Interviewer: A methionine stands out in this site on ModE, the bacterial molybdenum-dependent transcriptional regulator, because it offers a binder both a greasy side chain and a backbone open to hydrogen bonding.

The target sequence is: MNGLEVRSKVWLETEGAPFLGEGRERLLRLIDDCGSISGAARQMGISYRKAWSFIENMEKRVRFPLVHRRKGGARGGTTTLTAETLLLLEKFDALNRGVQEYVDARFAADFLPLNPGEEPKVDKS

The starting minibinder, 83 residues long, is: MKFDKAEAAVQRFLDANKLEYTFEIKQAKKKDGEPVVAILFFDKNIPSIGGKPGVVVSFLVNPGTTEDDQVDGALEMMFDYLL

The two are predicted to dock like this:
């Protein structure tokens, strides 16, 4: 079985509805990188209204704002992530990485050895 | 039922995110008869035998559903299932 790979994906739900996953994380990080919701929306190929609806939906499910808007002079304001949002994303990244590492290790140790007598490899973490 | 706006939105999303899929949008029904719109995604790099998609997403279609609602539903599903 040449080239067989395992993939894993993590997302969070509240009350059976998606709350945070790869797409919404990417949107939030682009907002911070671009300094604007409209710039992030453009890079993701969605409308400004749709980008804002994702933010509003997530904000309704947490007890903190996700973004800060600062007023600007003649060039308009900037939009950045709140400290609470940066922490949320850091925790999500750590969770996702931990799951991927575990799944990859179990795949290599338990699934790929298709010979019954073969011993699994020892992890070096 | 025509899906011109939704098709344009899906293609724009795929291009912006460098996702190598072709797709088809069609009206279908759930087991209980409830109407849905399904988007079938086919990997450009894998020959399709028997027309089987690699990913399928769907959302409910209510009477009075606008093209804007179709676009919104498609985007939500792509965010949840393609990224």
């Amino acid at each position: 079985m040449n080239g067989l790979e395992v993939r894993s994906k993590v997302w969070l739900e509240t009350e059976g509805a998606p709350f945070l996953g790869e797409g919404r994380e990417r949107l939030l990080r682009l907002i911070d990188d671009c300094g604007s919701i409209s710039g992030a929306a453009r890079q993701m190929g969605i409308s400004y209204r749709k980008a804002w609806s994702f933010i509003e939906n997530m904000e309704k499910r947490v007890r903190f704002p996700l973004v800060h808007r600062r007023k600007g002079g003649a060039r308009g304001g900037t939009t950045t992530l709140t400290a609470e949002t940066l922490l949320l994303l850091e925790k999500f990244d750590a969770l996702n990485r931990g799951v991927q590492e575990y799944v990859d290790a179990r795949f290599a140790a338990d699934f790929l050895p298709l010979n019954p007598g073969e011993e699994p490899k020892v992890d070096k973490s | 039922m025509k899906f011109d706006k939704a098709e344009a939105a899906v293609q724009r999303f795929l291009d912006a995110n460098k996702l190598e899929y072709t797709f088809e949008i069609k009206q279908a029904k759930k087991k209980d008869g409830e109407p849905v719109v399904a988007i079938l995604f086919f990997d450009k790099n894998i020959p399709s035998i028997g027309g089987k998609p690699g990913v399928v997403v769907s959302f409910l279609v209510n009477p009075g559903t606008t093209e804007d609602d179709q676009v919104d539903g498609a985007l939500e599903m792509m965010f949840d299932y393609l990224l």

What do the comparisons between mutants rest on?

Designer: Every structure and every effect on binding described here comes from computation, with no experiment behind it. Each mutant is built on the running best and compared with it, beginning with the starting design.

Interviewer: What happens with Asn17 to Phe, in the binder's first helix?

Designer: Asn17 hydrogen bonds to the target's Arg26 and to the backbone of that methionine, Met44. Predicted binding is greatly reduced. The mutant has no reliable placement on the target, plausibly because a phenyl ring is bulkier than the amide and cannot replace its hydrogen bonds.

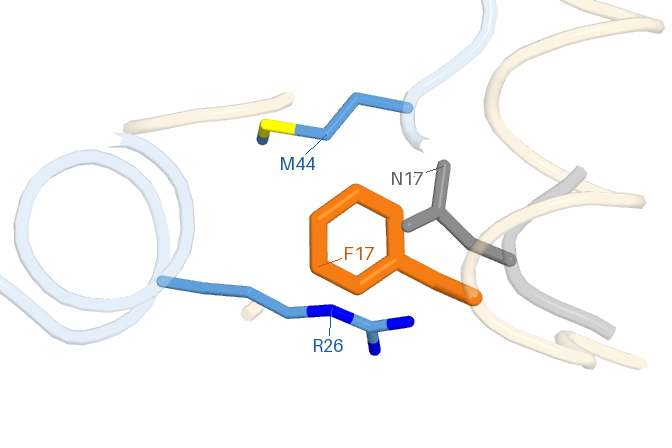
Binder Asn17 to Phe near target Arg26 and Met44, with the old side chain gray, the new one orange and target residues blue. The close-ups each come from a single predicted structure, whose polar contacts are dashed; the text goes by what most predictions agree on, which may be fewer bonds.

Interviewer: And Asp80 to Pro, in the second helix?

Designer: Asp80 rests against the target's Pro18 and forms a salt bridge with its Arg24. The swap sharply reduces predicted binding, and the bound arrangement becomes uncertain. Proline removes the negative charge and tends to disturb helices, so either could be responsible.

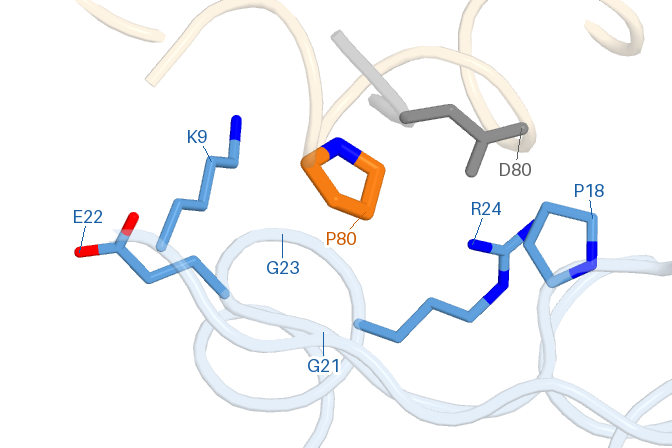
Binder Asp80 to Pro, overlaid on the earlier pose, near target Pro18 and Arg24.

Interviewer: What about Leu83 to Arg, at the binder's tail?

Designer: Leu83 touches the target's Gly23, and its backbone hydrogen bonds to the target's Lys9. Here predicted binding is much reduced. There is no trustworthy pose to inspect, but a long, charged side chain may fit poorly so close to the target's Lys9 and Arg26, which are also positive.

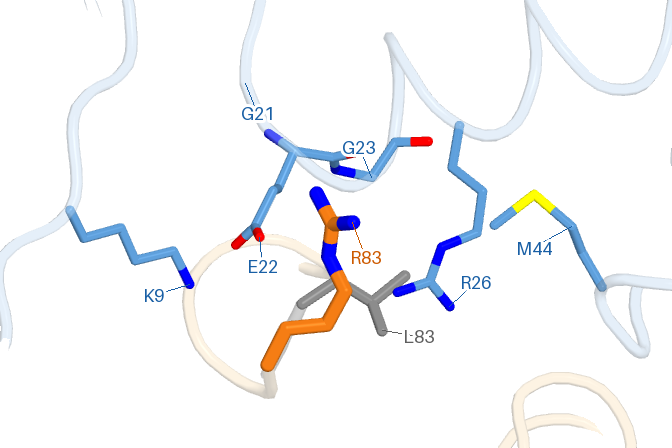
Binder Leu83 to Arg, overlaid on the earlier pose, near target Lys9, Gly23 and Arg26.

Interviewer: How does the binder take Phe79 to His?

Designer: Phe79, in the second helix, lies against a nonpolar target patch made of Gly23, Met44, Ile46 and Phe54. With histidine, predicted binding is heavily reduced, and no dependable complex emerges. The likely problem is burying a polar ring against a surface that offers its nitrogens little in exchange for water.

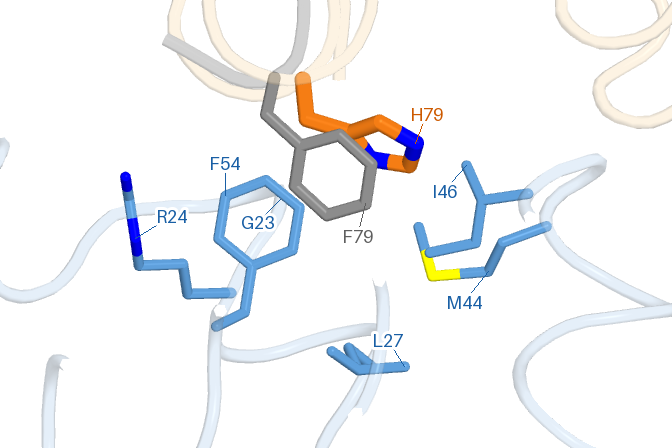
Binder Phe79 to His, overlaid on the earlier pose, near target Met44, Ile46 and Phe54.

Interviewer: And Phe79 to Ile?

Designer: This replaces the same ring on the same patch. Predicted binding is improved, and the mutant becomes the running best. Ile79 touches the target's Gly23, Arg24, Met44 and Phe54. The binder's Asp80 leaves target Pro18 and gains hydrogen bonds to target Lys9 and Gly21, while the binder's Leu83 loses its bond to Lys9. The position seems to need nonpolar character more than a ring, and a smaller side chain may let its neighbors settle differently.

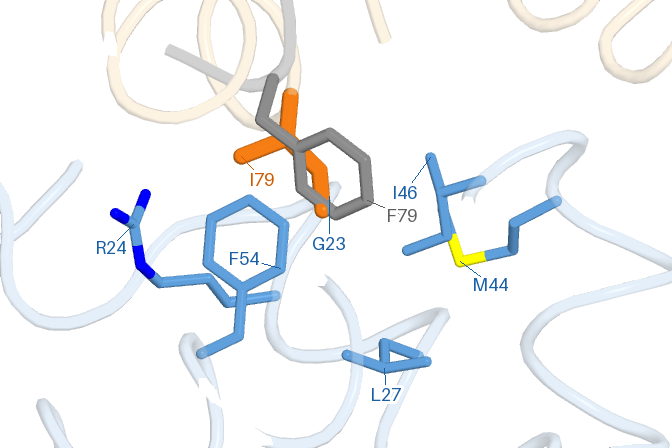
Binder Phe79 to Ile among target Gly23, Arg24, Met44 and Phe54.

Interviewer: With Ile79 carried forward, what does Ala16 to Thr do?

Designer: Ala16, in the binder's first helix, sits against the target's Met44. Predicted binding is essentially unchanged, so alanine stays. Threonine keeps that contact and also reaches the target's Gly45. There appears to be room for a slightly larger side chain, but little reward for it.

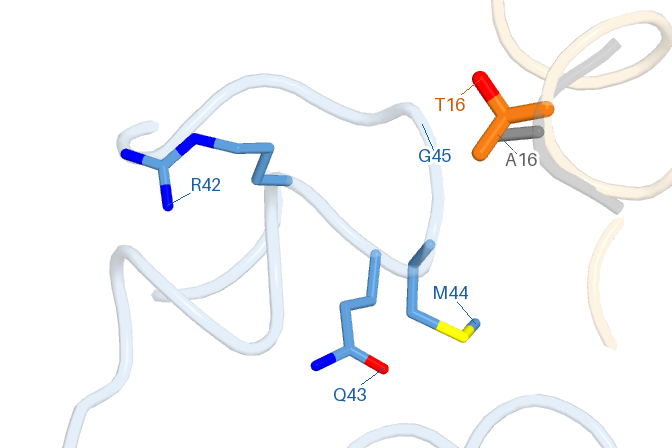
Binder Ala16 to Thr beside target Met44 and Gly45.

Interviewer: What about Ala16 to Lys?

Designer: Starting from the same alanine against target Met44, predicted binding is greatly reduced. Lysine touches the target's Gln43, Met44 and Gly45, so the contacts alone don't explain the result. One possibility is the cost of confining a long, charged side chain near the target's Arg42.

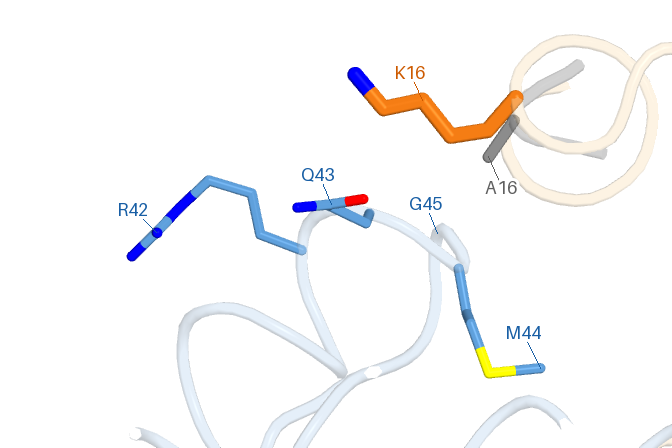
Binder Ala16 to Lys beside target Arg42, Gln43, Met44 and Gly45.

Interviewer: Earlier in that helix, how does Ala9 to Tyr fare?

Designer: The binder's Ala9 only grazes the target's Gly45. The result is a large reduction in predicted binding, with no well-defined docking. My inference is that the space suits a methyl group, and a tyrosine ring crowds either the target loop or the binder's own fold.

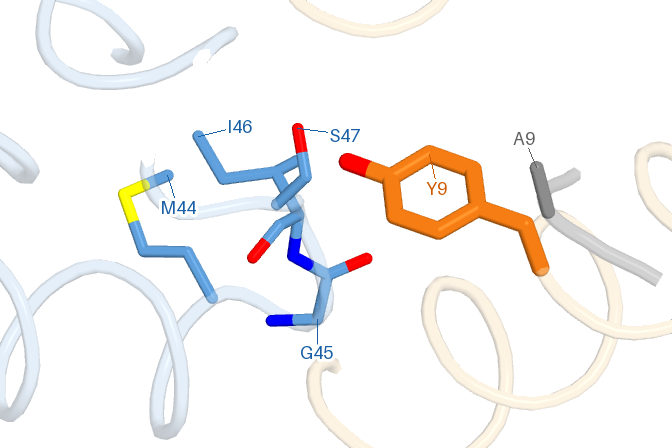
Binder Ala9 to Tyr, overlaid on the earlier pose, near target Gly45 and Ile46.

Interviewer: What happens with Asp80 to Lys?

Designer: In the running best, Asp80 forms a salt bridge with the target's Arg24 and hydrogen bonds to the target backbone at Gly21, Gly23 and Arg24. Its own backbone bonds to target Lys9. Reversing the charge severely reduces predicted binding and leaves the pose in doubt. An arginine beside a run of backbone amides makes a natural home for a carboxylate, and probably repels lysine.

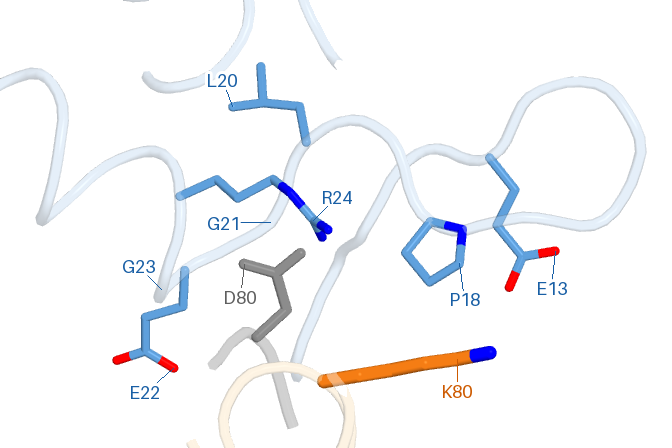
Binder Asp80 to Lys near target Gly21, Gly23 and Arg24.

Interviewer: How does Asn17 to Phe behave now that the binder carries Ile79?

Designer: In this background, Asn17 bonds to the backbone of target Met44 but lacks the bond to target Arg26. Predicted binding is again greatly reduced, with no convincing placement. That suggests the backbone bond, or simply the amide's compact size, matters even without the arginine contact.

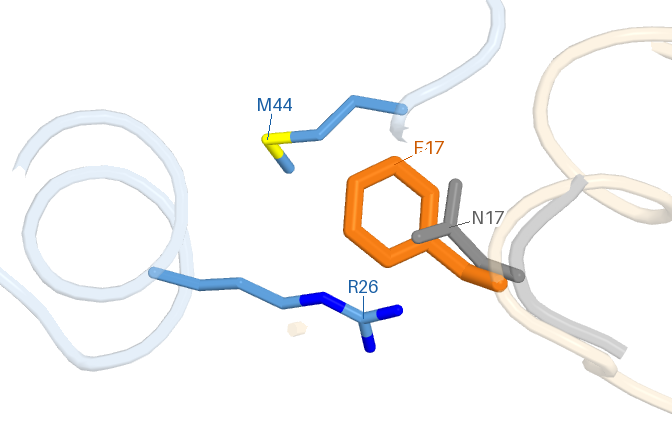
Binder Asn17 to Phe, overlaid on the earlier pose, near target Arg26 and Met44.

Interviewer: And Asp80 to Phe?

Designer: The aspartate, as before, holds the target's Arg24 and the backbone around Gly21 and Gly23. This swap leaves predicted binding much reduced. Phe80 keeps the backbone bond to target Lys9 and leans on target Trp11, but the carboxylate's interactions are gone, and the binder's Ile79 loses touch with target Arg24 and Met44. With proline, lysine and phenylalanine all costly, the acid itself appears to matter.

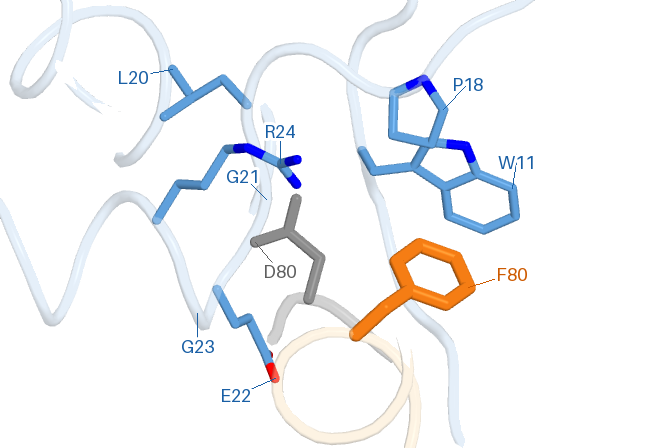
Binder Asp80 to Phe near target Trp11, Gly21 and Arg24.

Interviewer: What does Asp68 to Met do?

Designer: Asp68, in the binder's second helix, has no lasting contact with the target. Predicted binding stays about the same, and the swap is not kept. Methionine finds no steady partner either. Elsewhere, the binder's Tyr81 gains contact with target Pro18 and its Asp72 loses a salt bridge to target Arg49, among other shifts that may cancel out.

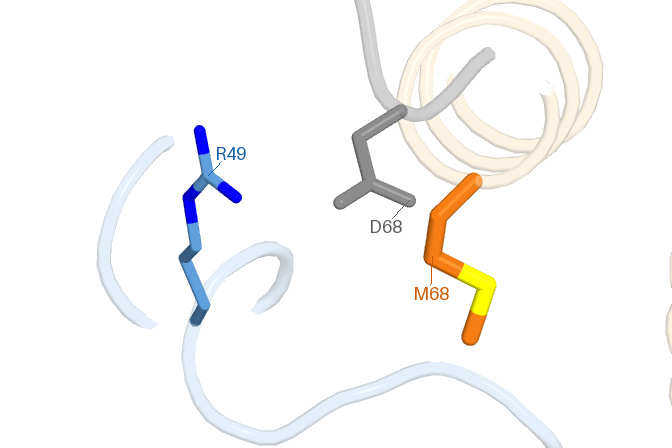
Binder Asp68 to Met, shown with target Arg49.

Interviewer: How about Leu75 to Val?

Designer: Leu75, further along that helix, nestles against the target's Ile46 and Lys50. There is no appreciable change in predicted binding, so leucine remains. Valine reaches the same partners, while the binder's Glu76, Asp80 and Leu83 trade some contacts. Leucine's extra length apparently adds little.

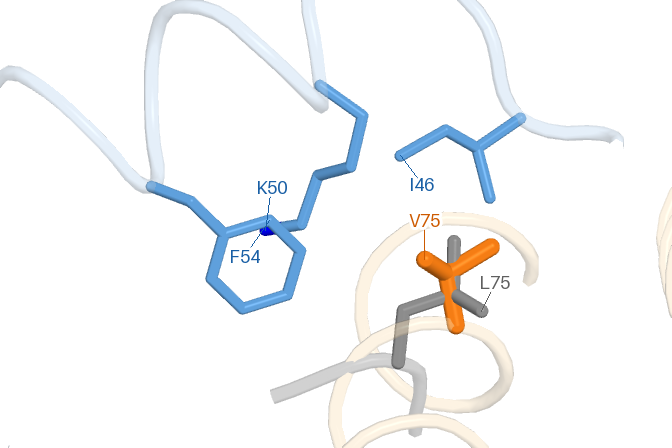
Binder Leu75 to Val beside target Ile46, Lys50 and Phe54.

Interviewer: Back in the first helix, what about Ala9 to His?

Designer: This is the alanine that just brushes target Gly45. Predicted binding is reduced, though less than with tyrosine. His9 makes no steady target contact, and the binder's Asn17 even regains its bond to target Arg26, so the contacts give no clear cause. Both swaps are consistent with a preference for something small.

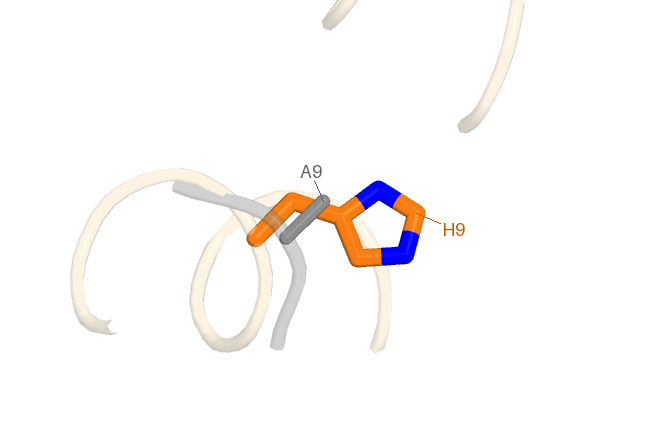
Binder Ala9 to His, with no target residue close enough to be drawn.

Interviewer: What happens with Leu75 to Gln?

Designer: The leucine offers only nonpolar contact to the target's Ile46 and Lys50. Glutamine improves predicted binding and joins Ile79 in the running best. It keeps both partners and adds hydrogen bonds to the side chain and backbone of target Ser47, which neither leucine nor valine can offer. Those bonds are the likely reason, although other contacts move too. For example, the binder's Asn17 regains target Arg26, and its Ile79 trades target Met44 for Ile46.

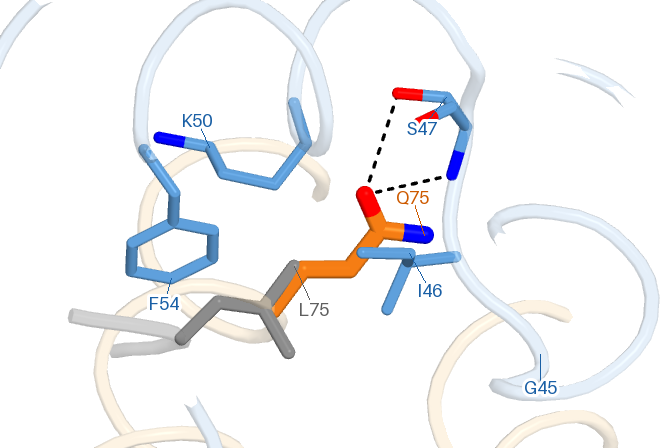
Binder Leu75 to Gln beside target Ile46, Ser47 and Lys50.

Interviewer: One helical turn away, how does Asp72 to Leu fare?

Designer: The binder's Asp72 now forms salt bridges with the target's Arg49 and Lys50. Predicted binding is improved, and Leu72 is carried forward. Leucine lies along those same target side chains, while the binder's Arg12 loses contact with target Gly45. Arginine and lysine have hydrocarbon stems, and covering them may be worth more than exposed salt bridges that compete with water.

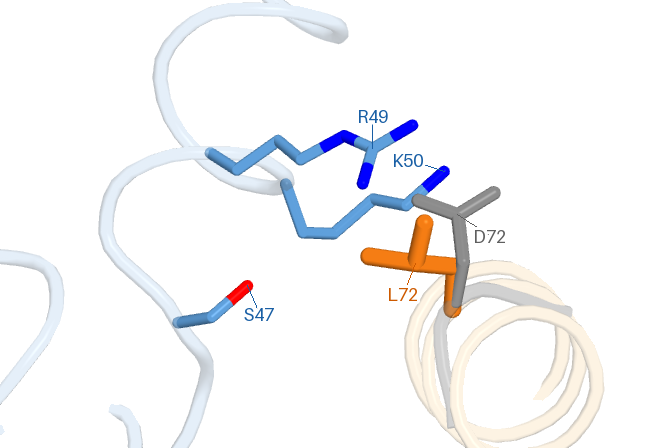
Binder Asp72 to Leu beside target Ser47, Arg49 and Lys50.

Interviewer: And Phe13 to Ala?

Designer: Phe13, in the binder's first helix, presses against the target's Ile46. Removing the ring greatly reduces predicted binding, so phenylalanine stays. Alanine only skims target Met44, Gly45 and Ile46, and a new salt bridge from binder Asp69 to target Arg49 does not compensate. The ring probably fills space at the interface and may also brace the binder's helices.

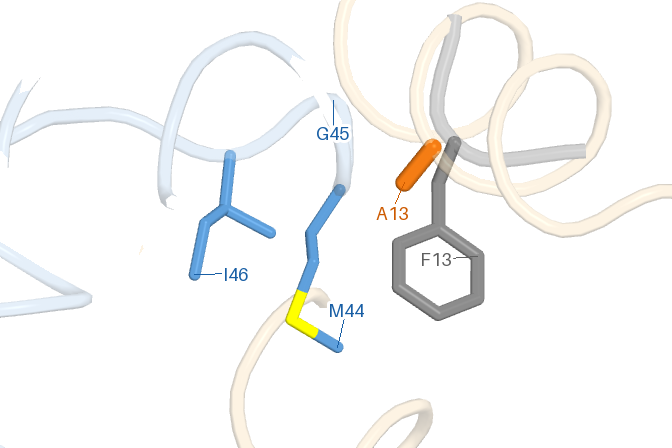
Binder Phe13 to Ala beside target Met44, Gly45 and Ile46.

Interviewer: Which design is best overall?

Designer: The one combining Phe79 to Ile, Leu75 to Gln and Asp72 to Leu. Its predicted binding is greatly improved over the start, and its interface is modelled with confidence.

Its sequence is: MKFDKAEAAVQRFLDANKLEYTFEIKQAKKKDGEPVVAILFFDKNIPSIGGKPGVVVSFLVNPGTTEDDQVLGAQEMMIDYLL

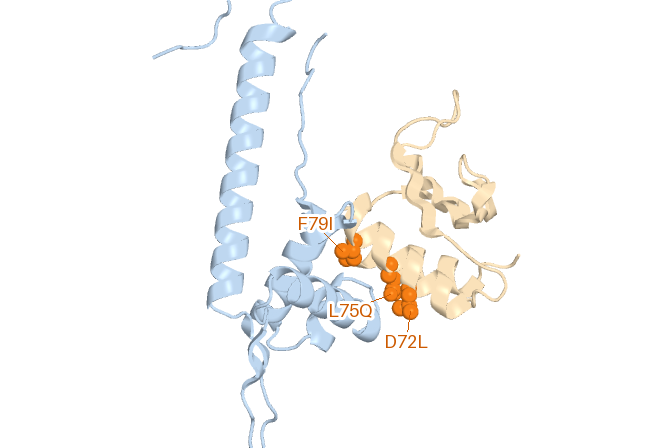
The whole final complex, with the target pale blue, the binder pale orange and the side chains that differ from the start as orange spheres.

Interviewer: So what does this target want from a binder?

Designer: The predictions favor a nonpolar center, with binder Ile79 over the target's Gly23, Ile46 and Phe54, and binder Phe13 against Ile46. Around it they favor specific polar partners: an acid at binder position 80 for target Arg24, a compact amide at 17 for target Arg26 and the Met44 backbone, and a longer amide at 75 for target Ser47. At 72 they prefer leucine to aspartate along the target's Arg49 and Lys50, so a positive target residue does not always call for an acid. The binder's Glu76 does pair with Lys50, and its Tyr81 touches target Pro18, but no swap tests either.

They argue against histidine at binder position 79, arginine in place of Leu83, lysine at 16, rings at 9 or 17, alanine at 13, and giving up the acid at 80.